The binder, a nanobody, covers a patch of helices and neighbouring loops on an IraD/Gp25-like domain-containing protein from Eubacteriales.

Target sequence: MLDVDVTVSDSRFKEHEANTLKQNIIFFCTTPKGSLPQMRGYGLDFTILDEPFSTLRMKATVDIISGVRDYYGVQINDIKVTADENGKTKIKIII

Starting nanobody: EVQLVESGGGVVQPGGSLRLSCVASRITYPIYIMAWYRQTPGNQRDWLATIPYGGKTDYADSVKGRFTVSRDNAKNTVYLQMNSLRPEDTALYYCRDDNRGYWGQGTLVTVSS

Structure prediction before any mutation:
């Protein structure tokens, strides 16, 4: 189970748009790639969750940056993938 | 509320081409996910193509290679280029804002010999 937090700090996005982007990006990160037949490349490859954390962090970062660009046309300013004390993956995205 | 208006439908012979347009208005931020559908009488609307704001497209197998979707984000407009049209492509064609869930009113395409 992923814990995804998105912060919209870019002042070009007004409140309503910022909230919409936040929810869309959270949905991208929590949707298994291939589960949407109308957008087969949408989402995160969840098989990476079985990989060693260093590999998981690298692959998730690449998938999220490219997917958010490809589907929403938005460039991510910063992304941090960590694991908590219980081994739960946490993803923090700043746009 | 978002308003979507399709245009470009008409009557064309088999093997012909048409280009449909879908213009969005009354928006304060982009339509991130846009899609084309079509409907024949008595049937559900069939998905044809999806074009996200960033441009990564997907197509239904039935139209792949014949239809091309594109968008002009500055004009809030999405296009459907339909080539090699067949009689079974006769339908009412709709665009949809998949993010907000709004439909256009449709434009009719008739392919007849």
């Amino acid at each position: 189970m992923l814990d995804v937090d998105v912060t919209v700090s870019d002042s070009r996005f007004k409140e309503h748009e910022a909230n919409t982007l936040k929810q869309n990006i959270i949905f991208f990160c929590t949707t298994p790639k291939g589960s949407l037949p109308q957008m087969r490349g949408y989402g995160l490859d969840f098989t990476i969750l079985d990989e060693p954390f260093s590999t998981l962090r690298m692959k998730a970062t690449v998938d999220i940056i490219s997917g958010v660009r490809d589907y929403y046309g938005v460039q991510i300013n910063d992304i941090k993938v960590t694991a908590d004390e219980n081994g739960k993956t946490k993803i923090k995205i700043i746009i | 509320e978002v308003q979507l208006v399709e245009s470009g439908g008409g009557v064309v012979q088999p093997g012909g081409s048409l280009r449909l347009s879908c213009v969005a208005s009354r928006i304060t931020y982009p339509i991130y996910i846009m899609a084309w559908y079509r409907q024949t009488p008595g049937n559900q609307r069939d998905w044809l193509a999806t074009i996200p704001y960033g441009g990564k497209t997907d197509y239904a197998d039935s139209v792949k290679g014949r239809f091309t979707v594109s968008r002009d984000n500055a004009k809030n407009t999405v296009y459907l280029q339909m080539n090699s049209l067949r009689p079974e492509d006769t339908a009412l064609y709709y665009c949809r804002d998949d993010n907000r869930g709004y439909w256009g009113q449709g434009t009719l395409v008739t392919v007849s010999s």

All structures and outcomes here are a model's predictions, plausible but never measured. Numbering runs sequentially along each chain, without an antibody scheme. Each round edits the parent sequence, the best design so far, and edits carry forward only where stated.

Round 1. Is the binder predicted to bind better with Y29F and N99F? In CDR1, its Tyr29 rests against target His16, Glu17 and Thr20, hydrogen-bonding to Thr20. In CDR3, Asn99 hydrogen-bonds to target Asn24.

Result: No, predicted binding is far worse, with no reliable placement. Phenylalanine can make neither side-chain hydrogen bond, which may explain the loss.

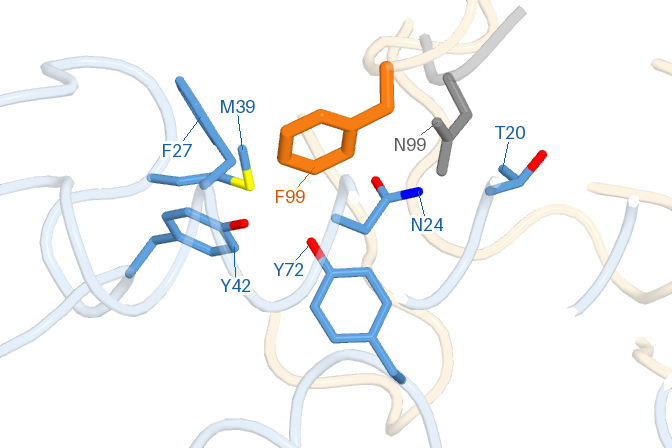
N99F, old side chain gray and new orange, with target Thr20, Asn24 and Phe27 in blue. Each close-up shows one of several predicted models, with close polar atoms joined by dashes; only those that persist from model to model count as bonds in the text.

Round 2. How do Y29N, Y32V and K56R affect modelled binding? Binder Tyr29 touches target Thr20, while Tyr32 hydrogen-bonds to target Glu17 and meets Leu21 and Tyr72. In CDR2, Lys56 lies against target Asp70 and Tyr71.

Result: Very unfavourably, as the model finds no convincing complex. Smaller replacements for two aromatic rings probably leave the target's helix poorly covered.

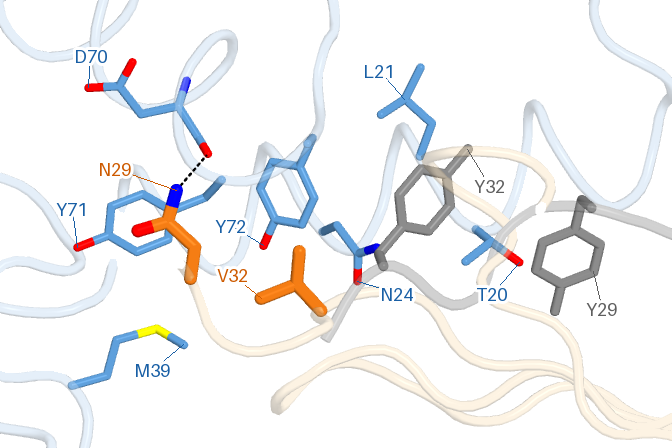
Y32V and Y29N with target Thr20, Leu21 and Tyr72.

Round 3. Should I expect Y53W and G54K to boost binding? In CDR2, Tyr53 touches target Tyr72 and pairs backbones with Tyr71, while Gly54 only grazes target Arg69 through Gly73.

Result: Yes, a boost is predicted, and both edits carry forward. Trp53 keeps those contacts and adds target Gly73. Lys54 meets target Arg69, despite their like charges, and pairs backbones with Asp70. Binder Ile33 also reaches target Tyr71. Broader packing may explain the gain.

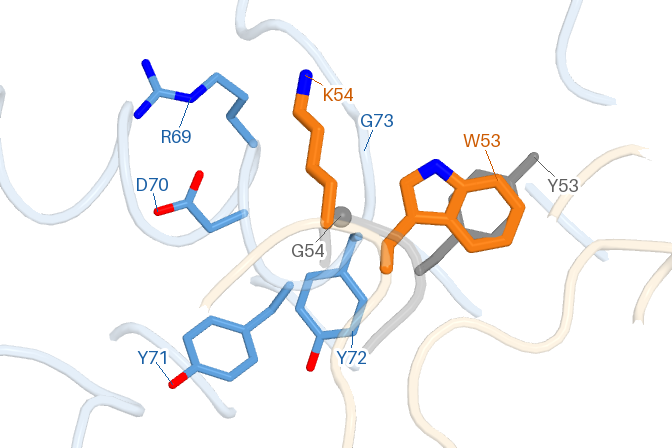
Y53W and G54K with target Arg69 through Gly73.

Round 4. Is computed binding better with Y29F and T50D? Binder Tyr29 hydrogen-bonds to target Thr20. In CDR2, Thr50 bonds to the backbone of target Gln38 and touches Met39.

Result: No, it is predicted to be far worse, without a dependable pose. Losing a hydroxyl or placing a charge against methionine could each be costly.

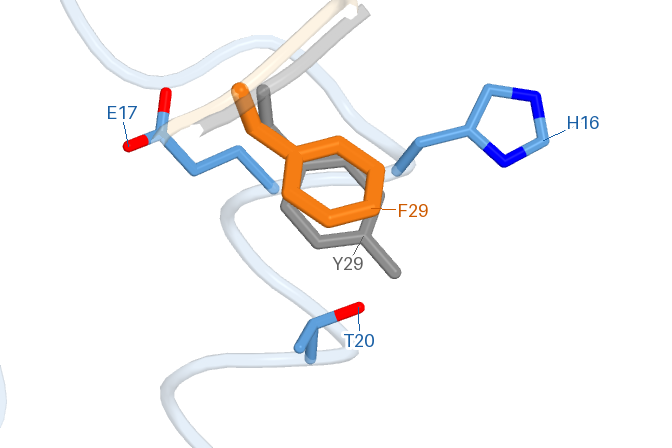
Y29F, overlaid on the earlier pose, with target His16, Glu17 and Thr20.

Round 5. What is the effect of I33L and K54H? In CDR1, Ile33 sits among target Met39, Tyr71 and Tyr72. Binder Lys54 contacts target Arg69 and Asp70.

Result: Unfavourable: modelled binding suffers greatly and the placement is uncertain. Leucine branches differently and may fit this hydrophobic cluster badly, though histidine could also be responsible.

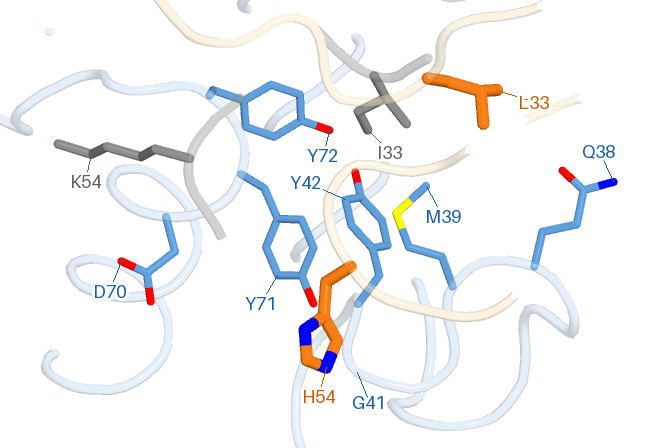
I33L and K54H with target Met39, Asp70, Tyr71 and Tyr72.

Round 6. Should I expect a boost from I33G, W53Y and D58N? Binder Ile33 and Trp53 both touch target Tyr72. In CDR2, Asp58 meets target Gln38 and Met39 and forms a salt bridge with Arg40.

Result: No, expect a steep decline, with no credible pose. Glycine probably leaves a hydrophobic gap, and neutral asparagine cannot form the bridge.

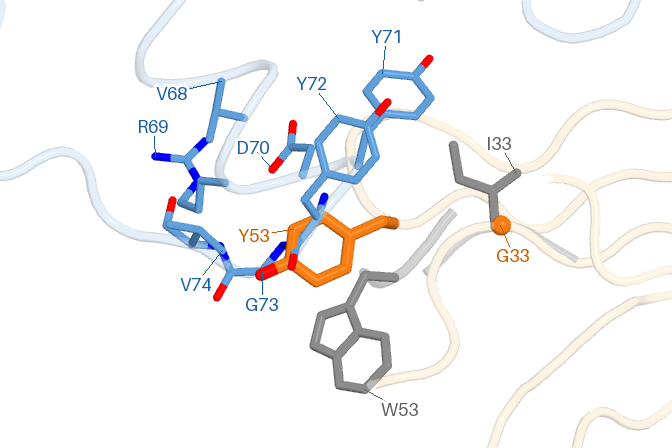
W53Y and I33G, overlaid on the earlier pose, with target Tyr71, Tyr72 and Gly73.

Round 7. Is the binder expected to do better with Y29E, Y59W and N99V? Its Tyr29 covers target His16, Glu17 and Thr20, its Tyr59 backbone in CDR2 bonds to target Arg40, and its Asn99 bonds to target Asn24.

Result: No, the prediction is much worse. Glu29 hydrogen-bonds to target His16 and Thr20 but lacks the ring's packing, while Trp59 and Val99 scarcely reach the old partners. The new bonding apparently cannot compensate.

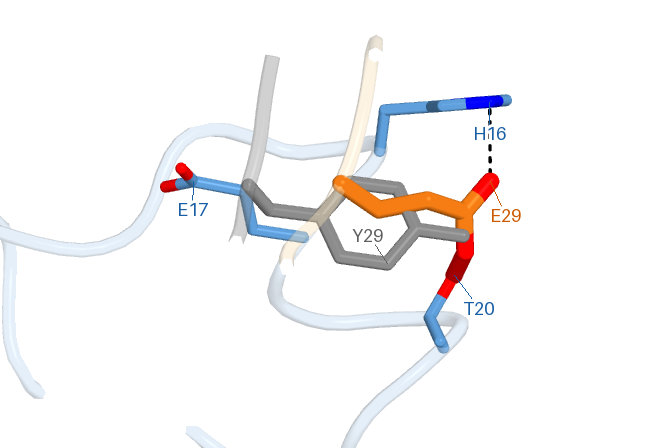
Y29E with target His16, Glu17 and Thr20.

Round 8. How do Y32F and D58E affect predicted binding? Binder Tyr32 hydrogen-bonds to target Glu17, and binder Asp58 pairs with target Arg40.

Result: Very unfavourably in the model, which cannot place the binder reliably. Although both edits are conservative, a missing hydroxyl or a longer acid may disrupt closely fitted polar contacts.

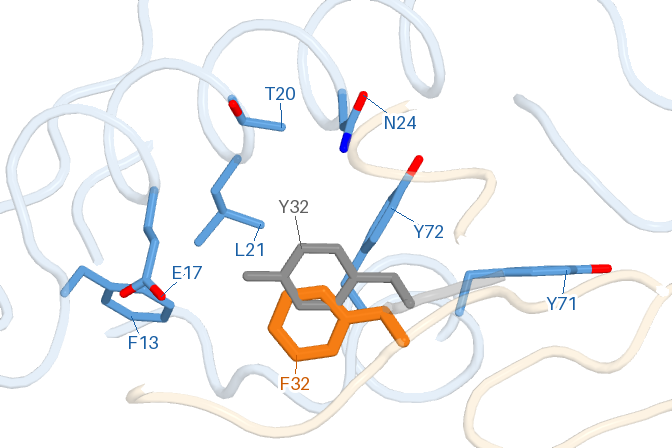
Y32F with target Glu17, Leu21 and Tyr72.

Round 9. Should I expect K54R, D98N and N99A to help? Binder Lys54 contacts target Arg69 and Asp70. In CDR3, Asp98 brushes target Met39 and Asn99 bonds to target Asn24.

Result: Yes, a gain is predicted, and all three join the parent sequence. Arg54 adds a salt bridge to target Asp70, Asn98 makes no lasting contact, and Ala99 holds target Asn24 through its own backbone. Binder Tyr29 shifts from target Thr20 to Phe13 and the Lys14 backbone. Either the bridge or this shift may contribute.

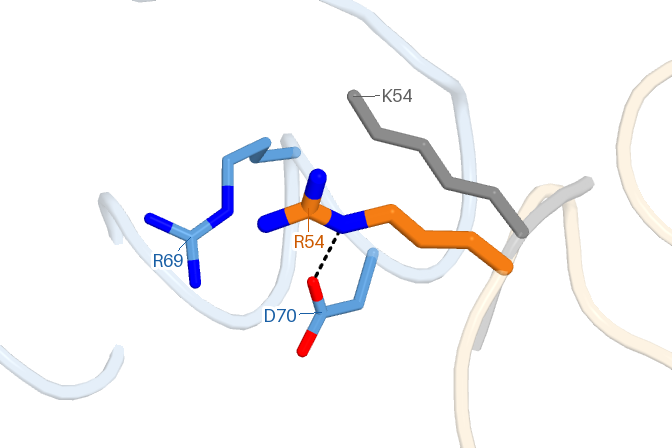
K54R with target Arg69 and Asp70.

Round 10. Is predicted binding better with Y29N and P52W? Binder Tyr29 now lies against target Phe13 and Glu17. In CDR2, Pro52 rests on target Tyr71.

Result: No, computed binding is far worse, and no trustworthy pose emerges. Tryptophan may crowd target Tyr71, while asparagine offers less packing surface.

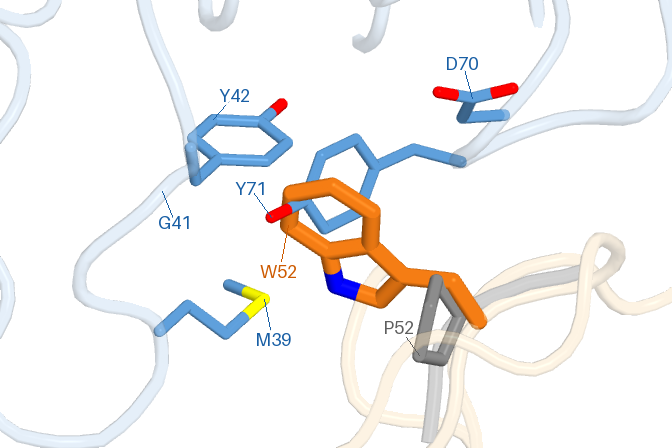
P52W, overlaid on the earlier pose, with target Met39, Asp70 and Tyr71.

Round 11. What effect do Y29I, I33E and P52A have? Binder Tyr29 and Pro52 touch target Phe13 and Tyr71 respectively, and binder Ile33 nestles among target Met39, Tyr42, Tyr71 and Tyr72.

Result: Unfavourable: predicted binding falls sharply, leaving the pose unresolved. Burying glutamate in a hydrophobic cluster is one plausible cause.

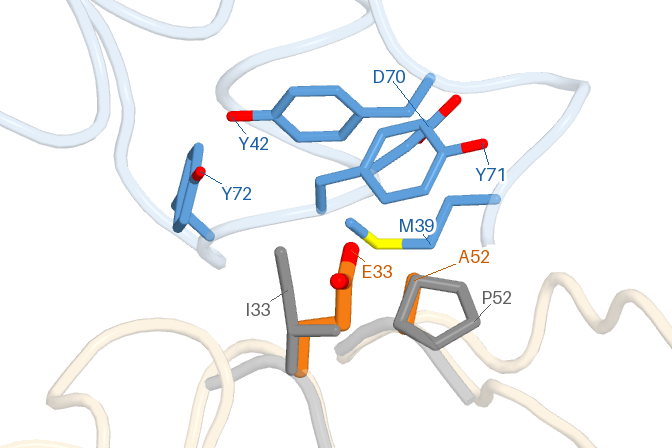
I33E and P52A with target Met39, Tyr42, Tyr71 and Tyr72.

Round 12. Should I expect a boost from R54G and D58Y? Binder Arg54 forms a salt bridge with target Asp70, close to Arg69, and binder Asp58 touches target Gln38 and Met39.

Result: Yes, expect a boost, and both edits are kept. Tyr58 retains that packing and hydrogen-bonds to target Tyr71. Gly54 loses the bridge but preserves the backbone bond to target Asp70. The added hydrogen bond, relief of charge repulsion, or both may account for the gain.

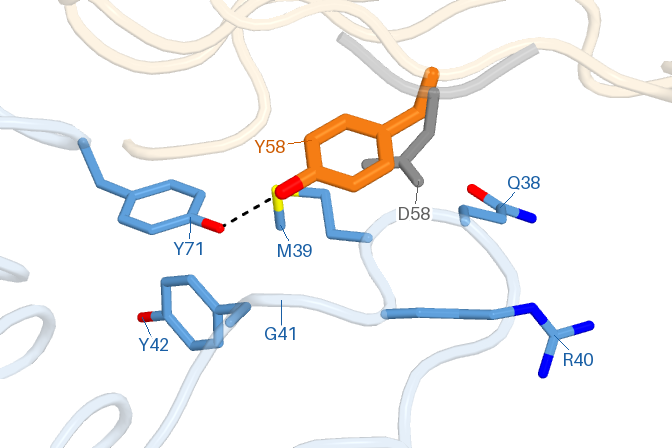
D58Y with target Gln38, Met39 and Tyr71.

Round 13. Is the binder predicted to bind better with Y29R, Y32P and Y58P? These tyrosines pack against the target, hydrogen-bonding to its Lys14, Glu17 and Tyr71 respectively.

Result: No, the prediction is far worse, with no settled pose. Removing three aromatic rings probably strips away too much interface, and prolines may distort the backbone.

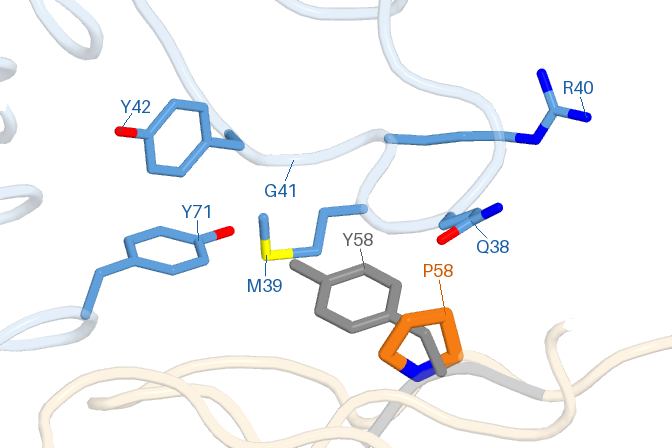
Y58P, overlaid on the earlier pose, with target Gln38, Met39 and Tyr71.

Round 14. How do T50I and R100Y affect modelled binding? Binder Thr50 touches target Met39. In CDR3, Arg100 forms a salt bridge with target Glu17.

Result: Unfavourably, with a large predicted loss. Ile50 still touches target Met39, but Tyr100 trades the bridge for contact with target Thr20. Binder Thr28 gains a hydrogen bond to target Glu17 as binder Tyr32 loses its own, and binder Tyr29 leaves target Phe13 and Lys14. The bridge may help position CDR1.

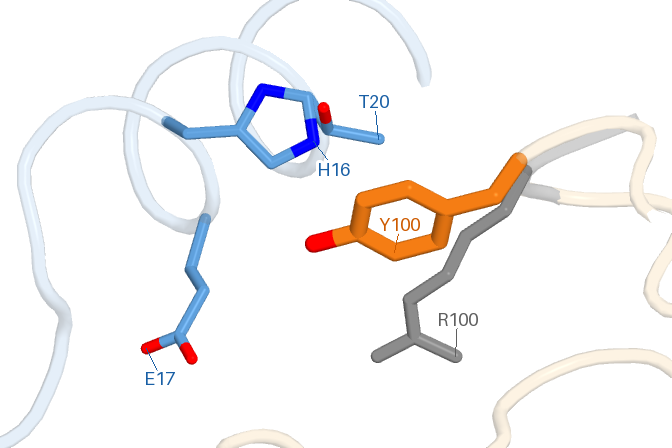
R100Y with target His16, Glu17 and Thr20.

Round 15. Should I expect Y29W and Y58L to strengthen binding? Binder Tyr29 contacts target Phe13, Lys14 and Glu17, and binder Tyr58 contacts target Gln38, Met39 and Tyr71.

Result: No, expect a large decline. Trp29 lies against target Arg12, Phe13 and Glu17, and Leu58 keeps only target Met39. Both tyrosine hydrogen bonds disappear, which likely outweighs the larger ring.

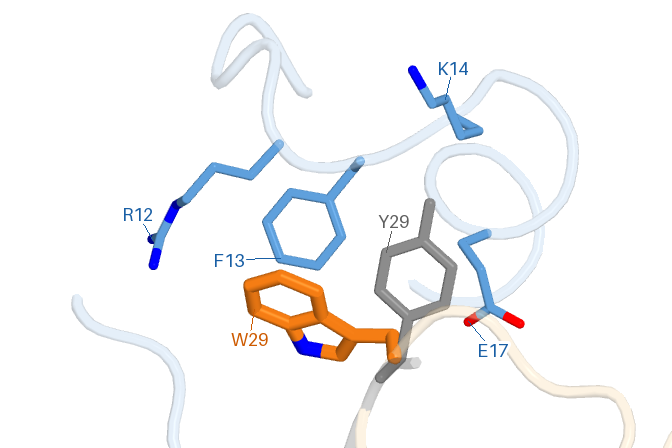
Y29W with target Arg12, Phe13, Lys14 and Glu17.

Round 16. Is predicted binding better with G54K and R100Y? Binder Gly54 pairs backbones with target Asp70, and binder Arg100 pairs its charge with target Glu17.

Result: No, modelled binding is far worse. Lys54 keeps the backbone bond but sits near the target's positive Arg69. Tyr100 meets target Thr20, and CDR1 contacts rearrange as in round 14. That repetition suggests R100Y is costly, though it is never tested alone.

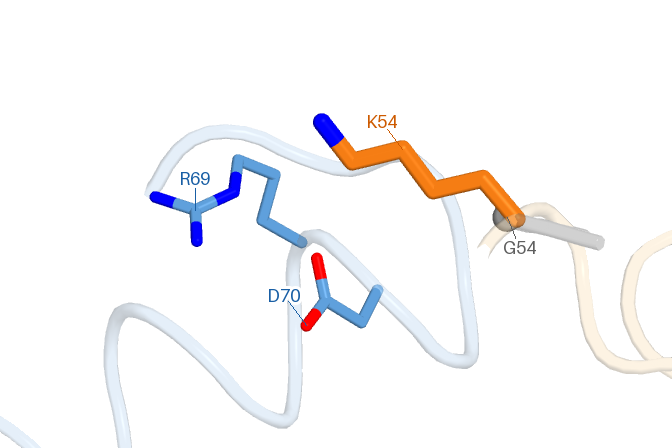
G54K with target Arg69 and Asp70.

The best design comes from round 12 and is predicted to bind far better than the start. It carries Y53W, D58Y, D98N and N99A, with position 54 back to glycine.

Final sequence: EVQLVESGGGVVQPGGSLRLSCVASRITYPIYIMAWYRQTPGNQRDWLATIPWGGKTYYADSVKGRFTVSRDNAKNTVYLQMNSLRPEDTALYYCRDNARGYWGQGTLVTVSS

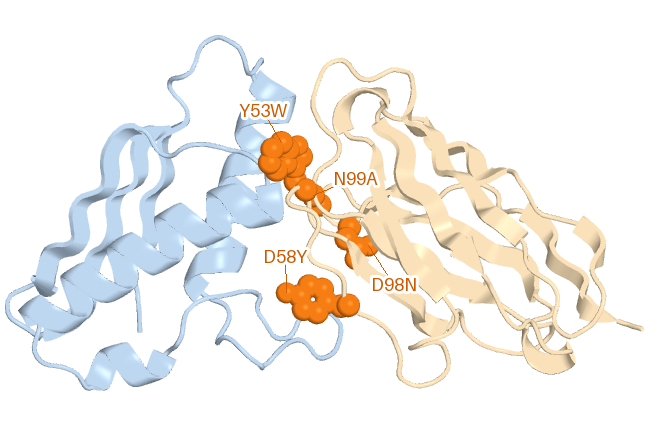
The final complex, with the target pale blue, the binder pale orange and side chains that differ from the start as orange spheres.

What does this target want from a binder? Because the edits come in groups, individual preferences are inferences. Around target Phe13 and Glu17, the predictions favour hydroxyl-bearing rings at binder Tyr29 and Tyr32, supported by a positive Arg100. Against the target's Met39 and tyrosine cluster, they favour compact, nonpolar Ile33 and Pro52, flanked by aromatic Trp53 and hydrogen-bonding Tyr58. The untested framework residues Tyr37 and Trp47 hold target Gln38, while small residues suffice at binder positions 54 and 99, which bond through their backbones. The predictions discourage replacing the tyrosines at 29, 32 and 58, placing acids at 33 or 50, and giving up the salt bridge to target Glu17.